The starting design is a 92-residue minibinder modelled against the EXLDI protein of Actinomycetes, or possibly one domain of it.

Target: MCKYTYMPNKTIYVSATDLPIFEQAAAMAGGLSPAIAAALRMYVSNRSAGRADMERQRTDDDLIELDVAEGPARVRTRFRGERIAKLSQTLGLRRITFEVYRTAKSQFALYIVDRPDWSRWSQDSSMWEDPQTWEPSFTQVQDRSLQVFETMDELLAALPGDLVNAARFAIEGPSVRVLDI

Starting design: SIEVNLSVEEAMELVREAKERLLAAEEPENLAILVMVNPLTRAVEVDIVPISEADEDYDDEDGLYPIAFVPAKHLKYLFEVSEINLRYAFGE

The binder rests mainly on its third strand and second helix. The strand, from Tyr65 to Pro71, runs past the target's Arg74, Gln140, Gln142, Trp118 and Trp128. The helix, from Tyr77 to Tyr88, covers the target's Trp128, Trp134 and Pro136, and its Asn85 hydrogen-bonds to the target's Thr139 and Gln140. Binder loops reach the target's Pro72, Arg115 and Ser125.

All structures and binding changes here come from computer prediction, with nothing measured in a lab. Each trial edits the parent sequence, meaning the best design so far, and is compared with it.

## Trial 1

Q: How does predicted binding shift, if at all, with isoleucine 51 to threonine and glutamate 61 to leucine?

A: It hardly shifts, so the parent sequence stays. Both are loop positions. Thr51 settles against the target's Ser122, which isoleucine only grazed, while Leu61 gives up a faint contact with the target's Arg47. The binder also loses Asp55's backbone hydrogen bond to the target's Arg115 and Ile84's contact with its Trp134, apparently at little net cost.

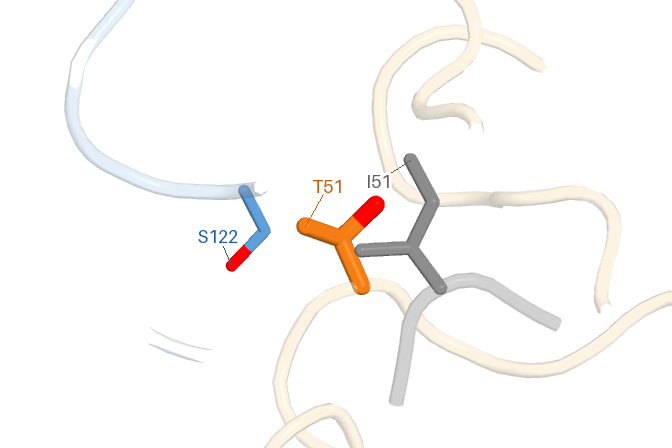
Isoleucine 51 to threonine near the target's Ser122, with the old side chain gray, the new one orange and target residues blue. Dashes in these pictures mark polar contacts in a single prediction; the text follows the consensus of the predictions, so the two can differ.

## Trial 2

Q: Is tyrosine 65 to methionine likely to make the binder stickier toward the target?

A: Yes, it is predicted to be stickier, and the edit is carried forward. On the third strand, tyrosine lay against the target's Arg74 and Gln142 and hydrogen-bonded to Gln140. Methionine loses that bond but lies against both glutamines. The binder's Phe69, Pro71 and Val81 all gain contact with the target's Trp121, suggesting that the slimmer, flexible side chain lets the whole face seat more closely.

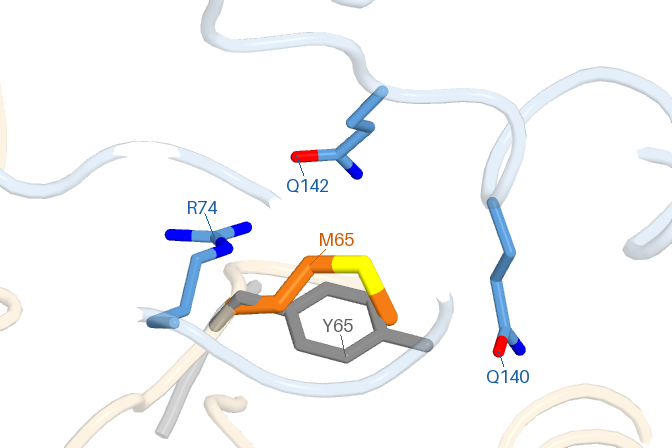
Tyrosine 65 to methionine, with the target's Arg74, Gln140 and Gln142.

## Trial 3

Q: Do leucine 40 to threonine and alanine 89 to glutamate give the target a stronger partner than the parent sequence?

A: No, a far weaker one is predicted, and both are dropped. The loop residue Leu40 covered the target's Pro72 and Ala73, which the shorter, polar threonine does not hold. Helix position 89 only skims the target's Gln140 either way. The binder's strand also loses contacts with the target's Gln140 and Trp121. Lost nonpolar cover may contribute, but neither edit is tested alone.

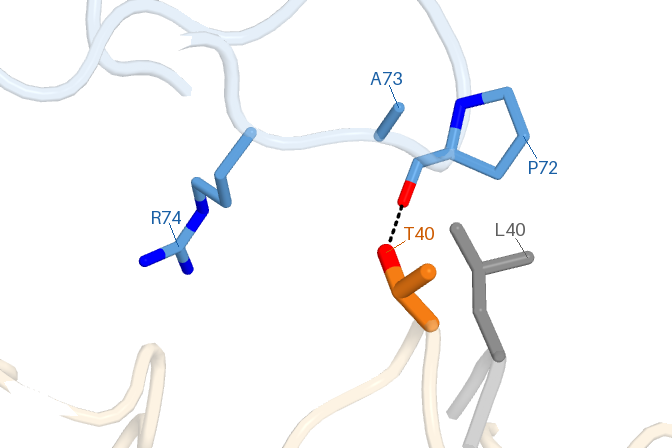
Leucine 40 to threonine, with the target's Pro72, Ala73 and Arg74.

## Trial 4

Q: Which way, if any, does binding move with alanine 54 to serine and isoleucine 84 to tyrosine?

A: It is predicted to fall sharply, so neither is kept. Loop position 54 moves from the target's Ser119 to Trp118, and helix position 84 from its Pro136 to Glu135. The binder's Tyr58 gains the target's Trp118, but Met65 leaves Gln140, and Phe69 and Pro71 leave Trp121. The bulky tyrosine may unseat the binder, though serine could share the blame.

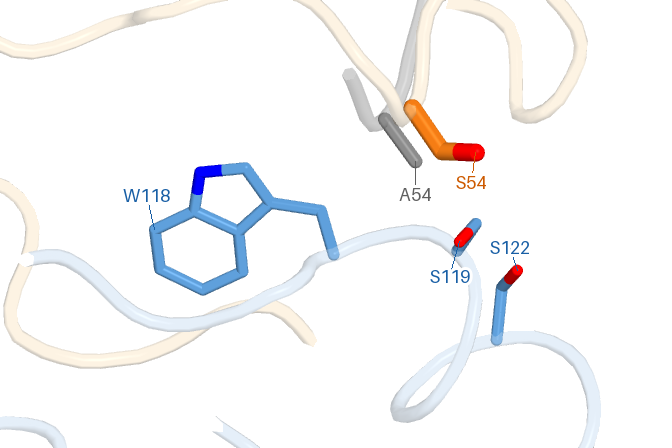
Alanine 54 to serine, with the old binder overlaid on the new pose and the target's Trp118, Ser119 and Ser122.

## Trial 5

Q: Should alanine 68 to glycine make the binder stickier?

A: No, predicted binding is about unchanged, and alanine stays. Either residue at this strand position only brushes the target's Trp118 and Trp121, so the methyl group seems to add little. The binder's Pro71 and Tyr88 slip off the target's Trp128 and Ser137 without clear penalty.

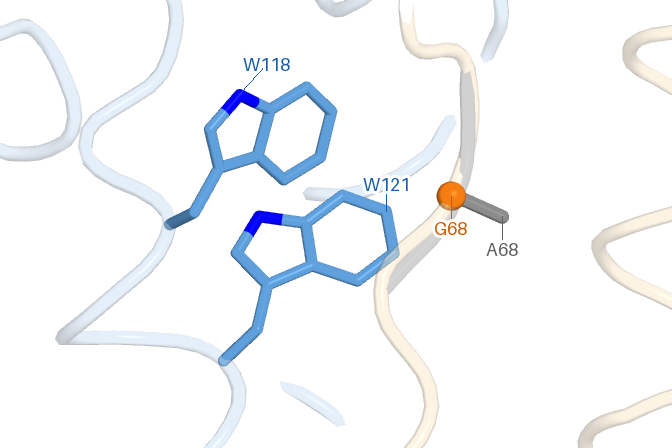
Alanine 68 to glycine, with the old binder overlaid on the new pose and the target's Trp118 and Trp121.

## Trial 6

Q: Does the target get a stronger partner from glutamate 61 to isoleucine and lysine 73 to aspartate?

A: No, an equivalent one is predicted, and neither is kept. Loop position 61 grazes the target's Arg76 before and after. Asp73, also in a loop, loses lysine's light touch on the target's Ser122 and Ser125, and neighbouring His74 loses its hydrogen bond to that Ser125. These edge contacts appear to matter little here.

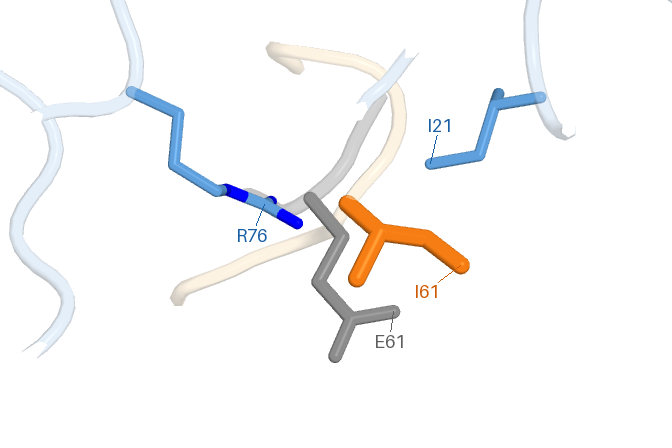
Glutamate 61 to isoleucine, with the old binder overlaid on the new pose and the target's Ile21 and Arg76.

## Trial 7

Q: How does binding respond to aspartate 59 to asparagine?

A: It is predicted to stay about level, so the parent sequence stands. This loop aspartate had no lasting contact, and asparagine just reaches the target's Asp67. In this pose the charge seems to have no partner to lose.

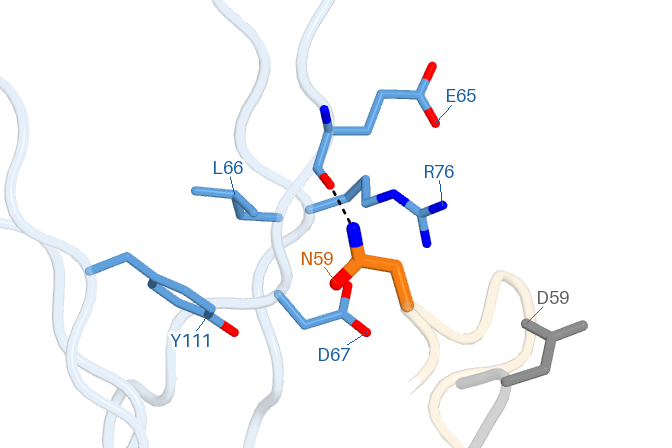
Aspartate 59 to asparagine, with the old binder overlaid on the new pose and the target's Glu65, Leu66, Asp67, Arg76 and Tyr111.

## Trial 8

Q: Are aspartate 57 to phenylalanine and leucine 64 to phenylalanine likely to make the binder stickier?

A: No, it is predicted to be far less sticky, and both are dropped. In the loop, Phe57 skims the target's Arg115, as aspartate did, and also Trp118. Phe64 loses leucine's faint contact with the target's Arg74, and the binder's Tyr88 leaves its Ser137. These small changes do not explain the drop, though removing an acid near arginines may contribute.

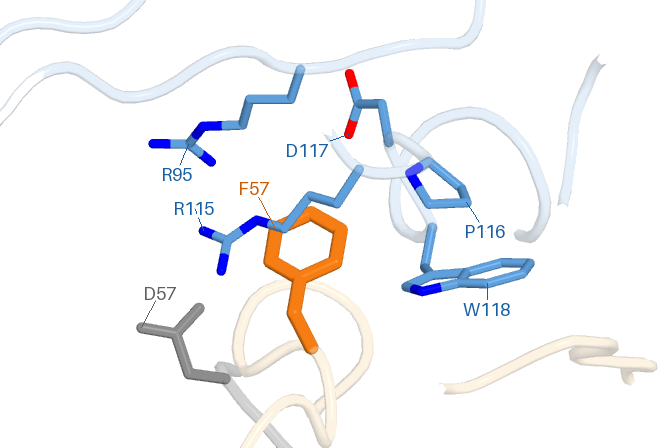
Aspartate 57 to phenylalanine, with the old binder overlaid on the new pose and the target's Arg95, Arg115, Pro116, Asp117 and Trp118.

## Trial 9

Q: Does valine 70 to isoleucine offer the target a stronger partner?

A: No, a weaker one is predicted, and valine stays. Both residues rest on the target's Trp128 from the third strand. With isoleucine, however, the binder's Val81 loses the target's Trp121 and Trp128, and Tyr88 loses Ser137. The extra carbon may crowd a snug site and push the helix away.

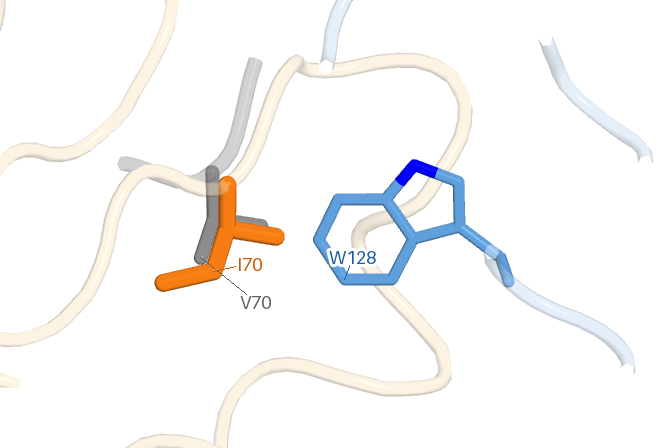
Valine 70 to isoleucine, with the target's Trp128.

## Trial 10

Q: Does binding shift with glutamate 56 to isoleucine?

A: No real shift is predicted, and glutamate stays. Either loop residue only grazes the target's Arg115. The binder's Asp55 moves away from the target's like-charged Asp117, which may offset Leu40 and Tyr88 leaving the target's Pro72 and Ser137.

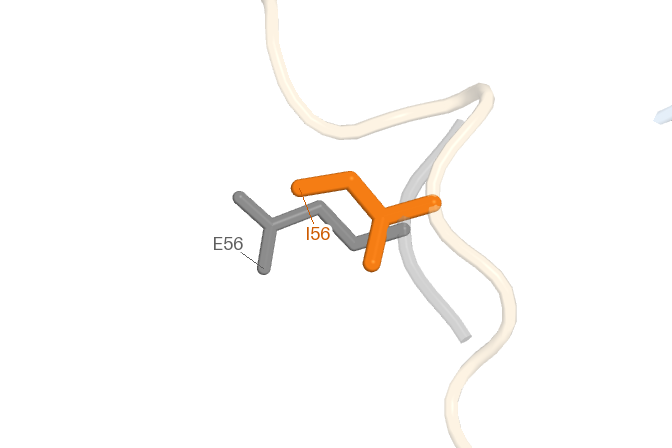
Glutamate 56 to isoleucine, with no target residue near enough to draw.

## Trial 11

Q: Are proline 66 to methionine and phenylalanine 69 to valine likely to make the binder stickier?

A: Yes, it is predicted to be stickier, and both join the parent sequence. These strand positions keep their partners: 66 lies on the target's Trp118 and makes a backbone hydrogen bond to Gln142, while 69 lies on Trp118 and Trp121. The binder's Asp55 replaces Ala54 against the target's Ser119, Lys73 bonds to its Ser125, and Asn85 loses its bond to Thr139. Methionine and valine both suit strands and may fit the tryptophans better, but the credit cannot be divided.

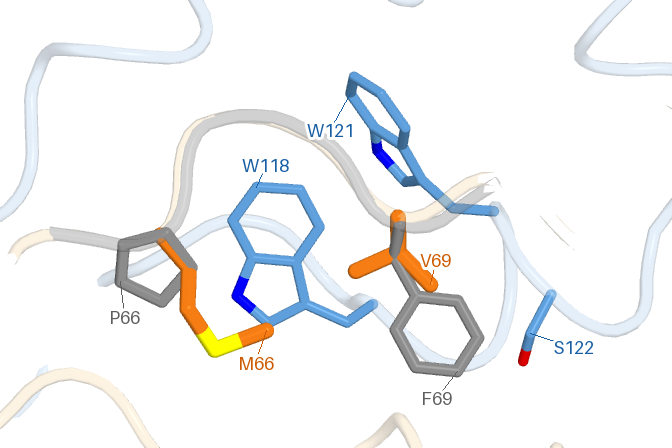
Phenylalanine 69 to valine and proline 66 to methionine, with the old binder overlaid on the new pose and the target's Trp118, Trp121 and Ser122.

## Trial 12

Q: Do valine 69 to tryptophan and glutamate 80 to lysine make a stronger partner for the target?

A: No, a much weaker one is predicted, and neither is kept. Trp69 still meets the target's Trp118 and Trp121, and helix position 80 still meets Trp134. The binder's Asn85 regains hydrogen bonds, but Val81 loses the target's Trp121 and Lys73 its bond to Ser125. The large ring may crowd the tryptophans, although the charge reversal could also matter.

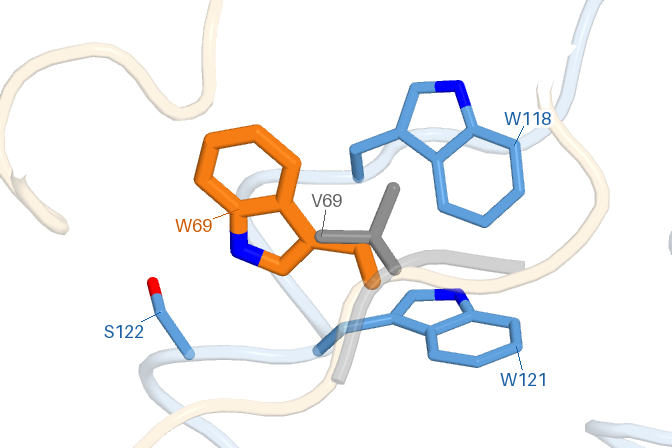
Valine 69 to tryptophan, with the target's Trp118, Trp121 and Ser122.

## Trial 13

Q: How does binding shift, if at all, with isoleucine 67 to phenylalanine and alanine 68 to isoleucine?

A: Predicted binding drops steeply, and the parent sequence stays. Ile67 lay against the target's Gln140, and Ala68 brushed its Trp118 and Trp121. The variant cannot be placed reliably, so its contacts are unknown. Enlarging adjacent strand residues may overfill the interface or disturb the binder's fold.

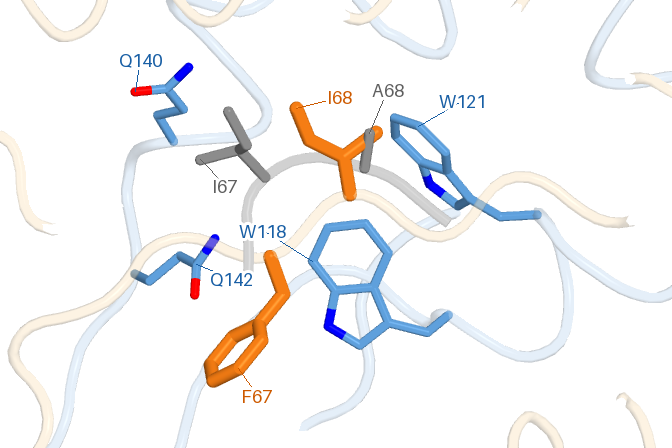
Isoleucine 67 to phenylalanine and alanine 68 to isoleucine, overlaid on the earlier pose with the target's Trp118, Trp121, Gln140 and Gln142.

## Trial 14

Q: Should arginine 21 to asparagine and isoleucine 51 to lysine make the binder stickier?

A: No, it is predicted to be less sticky, and both are dropped. Position 21, in the first helix, stays clear of the target. Lys51 leans on the target's Ser122, where isoleucine only grazed Ser122 and Gln123. The binder's Asn85 regains hydrogen bonds, but Val81 and Tyr88 lose the target's Trp121 and Ser137. The contacts do not reveal which edit is responsible.

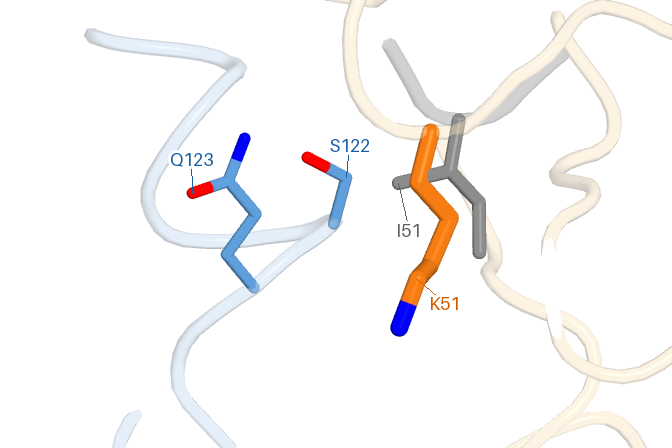
Isoleucine 51 to lysine, with the target's Ser122 and Gln123.

## Trial 15

Q: Is the binder a stronger partner with leucine 64 to isoleucine and proline 71 to leucine?

A: No, it is predicted to be far weaker, so neither is kept. Leu64 only skimmed the target's Arg74, whereas Pro71, at the strand's end, nestled among its Trp121, Ser122 and Trp128. No dependable pose emerges for the variant. Losing proline's compact, rigid ring is a plausible cause, but it is not tested alone.

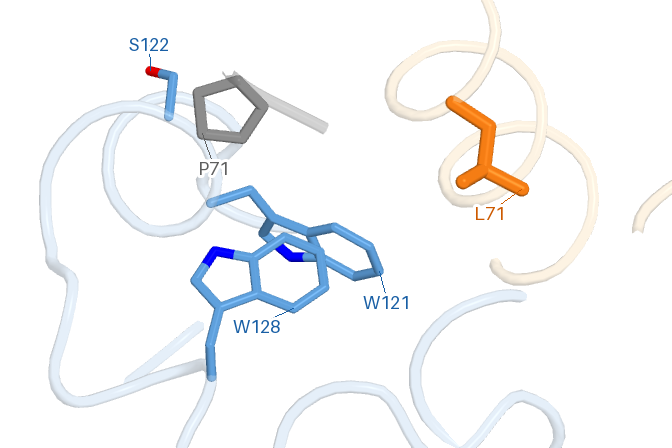
Proline 71 to leucine, overlaid on the earlier pose with the target's Trp121, Ser122 and Trp128.

## Trial 16

Q: Which way, if any, does binding move with alanine 54 to leucine and glutamate 80 to leucine?

A: It is predicted to move upward, and both join the parent sequence. Leu54 lightly touches the target's Ser119, Ser122 and Gln123, where alanine grazed Trp118 and Ser122. Leu80 keeps glutamate's place on the target's Trp134, and its nonpolar side chain may suit that ring better. The pose also shifts: the binder's Ile51 meets the target's Ser122 and Glu56 forms a salt bridge with Arg95, while Asp55 leaves the target's Arg115 and Ser119 and Asp57 leaves Arg144. The gain belongs to the pair.

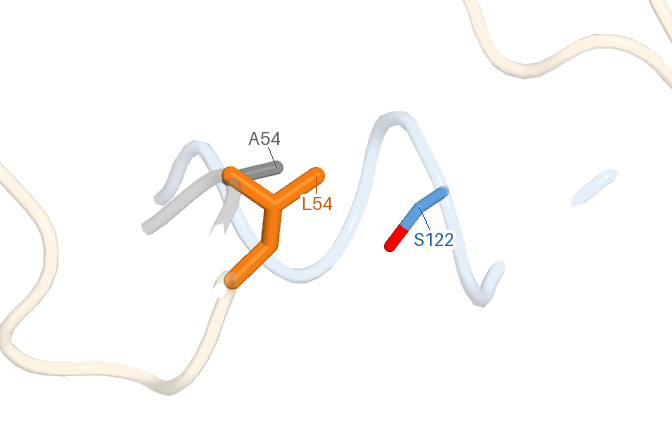
Alanine 54 to leucine, with the target's Ser122.

## Trial 17

Q: Are aspartate 57 to asparagine and methionine 65 to arginine likely to make the binder stickier?

A: No, it is predicted to be less sticky, and both are dropped. At 57, a salt bridge with the target's Arg95 becomes a hydrogen bond. Met65 lay against the target's Arg74, Gln140 and Gln142. Arginine bonds to that Gln140 but leaves Gln142 and brings positive charge close to Arg74, and the binder's Val81 loses the target's Trp121. Both edits plausibly worsen the charge match with this arginine-rich surface.

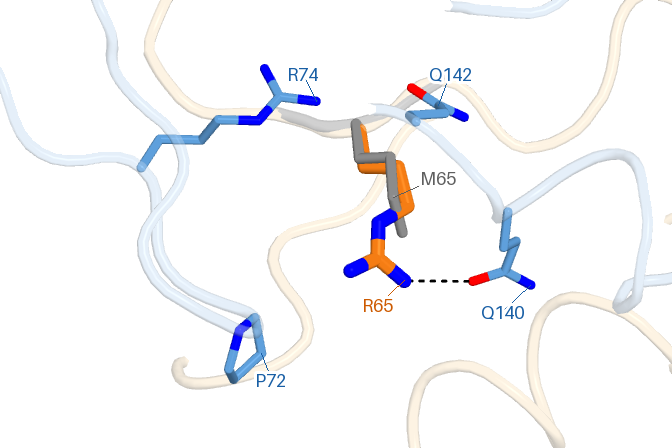
Methionine 65 to arginine, with the old binder overlaid on the new pose and the target's Pro72, Arg74, Gln140 and Gln142.

## What the predictions favor

The best design comes from trial 16 and carries Leu54, Met65, Met66, Val69 and Leu80. It is predicted to bind far better than the starting design, and its interface is modelled with confidence.

Final design: SIEVNLSVEEAMELVREAKERLLAAEEPENLAILVMVNPLTRAVEVDIVPISELDEDYDDEDGLMMIAVVPAKHLKYLFLVSEINLRYAFGE

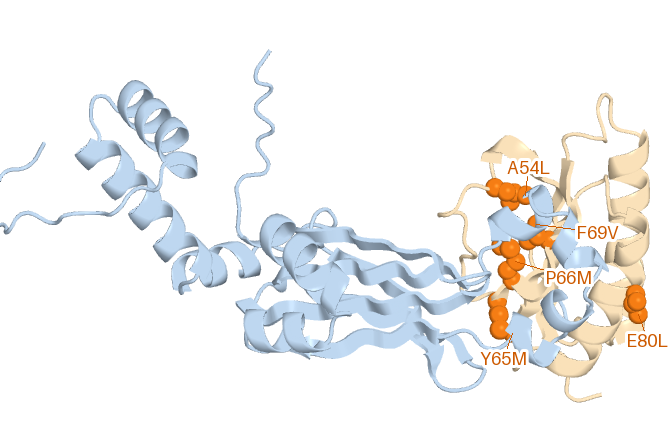
The final complex, with the target pale blue, the binder pale orange and side chains that differ from the start as orange spheres.

The predictions favor closely fitted, mostly nonpolar side chains over the target's tryptophans. The binder's Met66, Val69, Val70 and Pro71 cover the target's Trp118, Trp121 and Trp128, while Tyr77, Leu80, Val81 and Ile84 extend that cover across Trp134 and Pro136. Methionine is preferred to tyrosine at binder position 65, and Ile67, Tyr88 and the hydrogen-bonding Asn85 gather around the target's Gln140.

In the final pose, the binder's acidic Glu56, Asp57, Asp59 and Asp60 pair with the target's Arg74, Arg95, Arg115 and Arg144, although single edits at 56 and 59 make little difference in an earlier pose.

The predictions argue against extra bulk at binder position 70. Less certainly, since the edits come in pairs, they also argue against larger side chains at 67, 68, 71 and 84, tryptophan at 69, positive charge at 65 and loss of the acid at 57.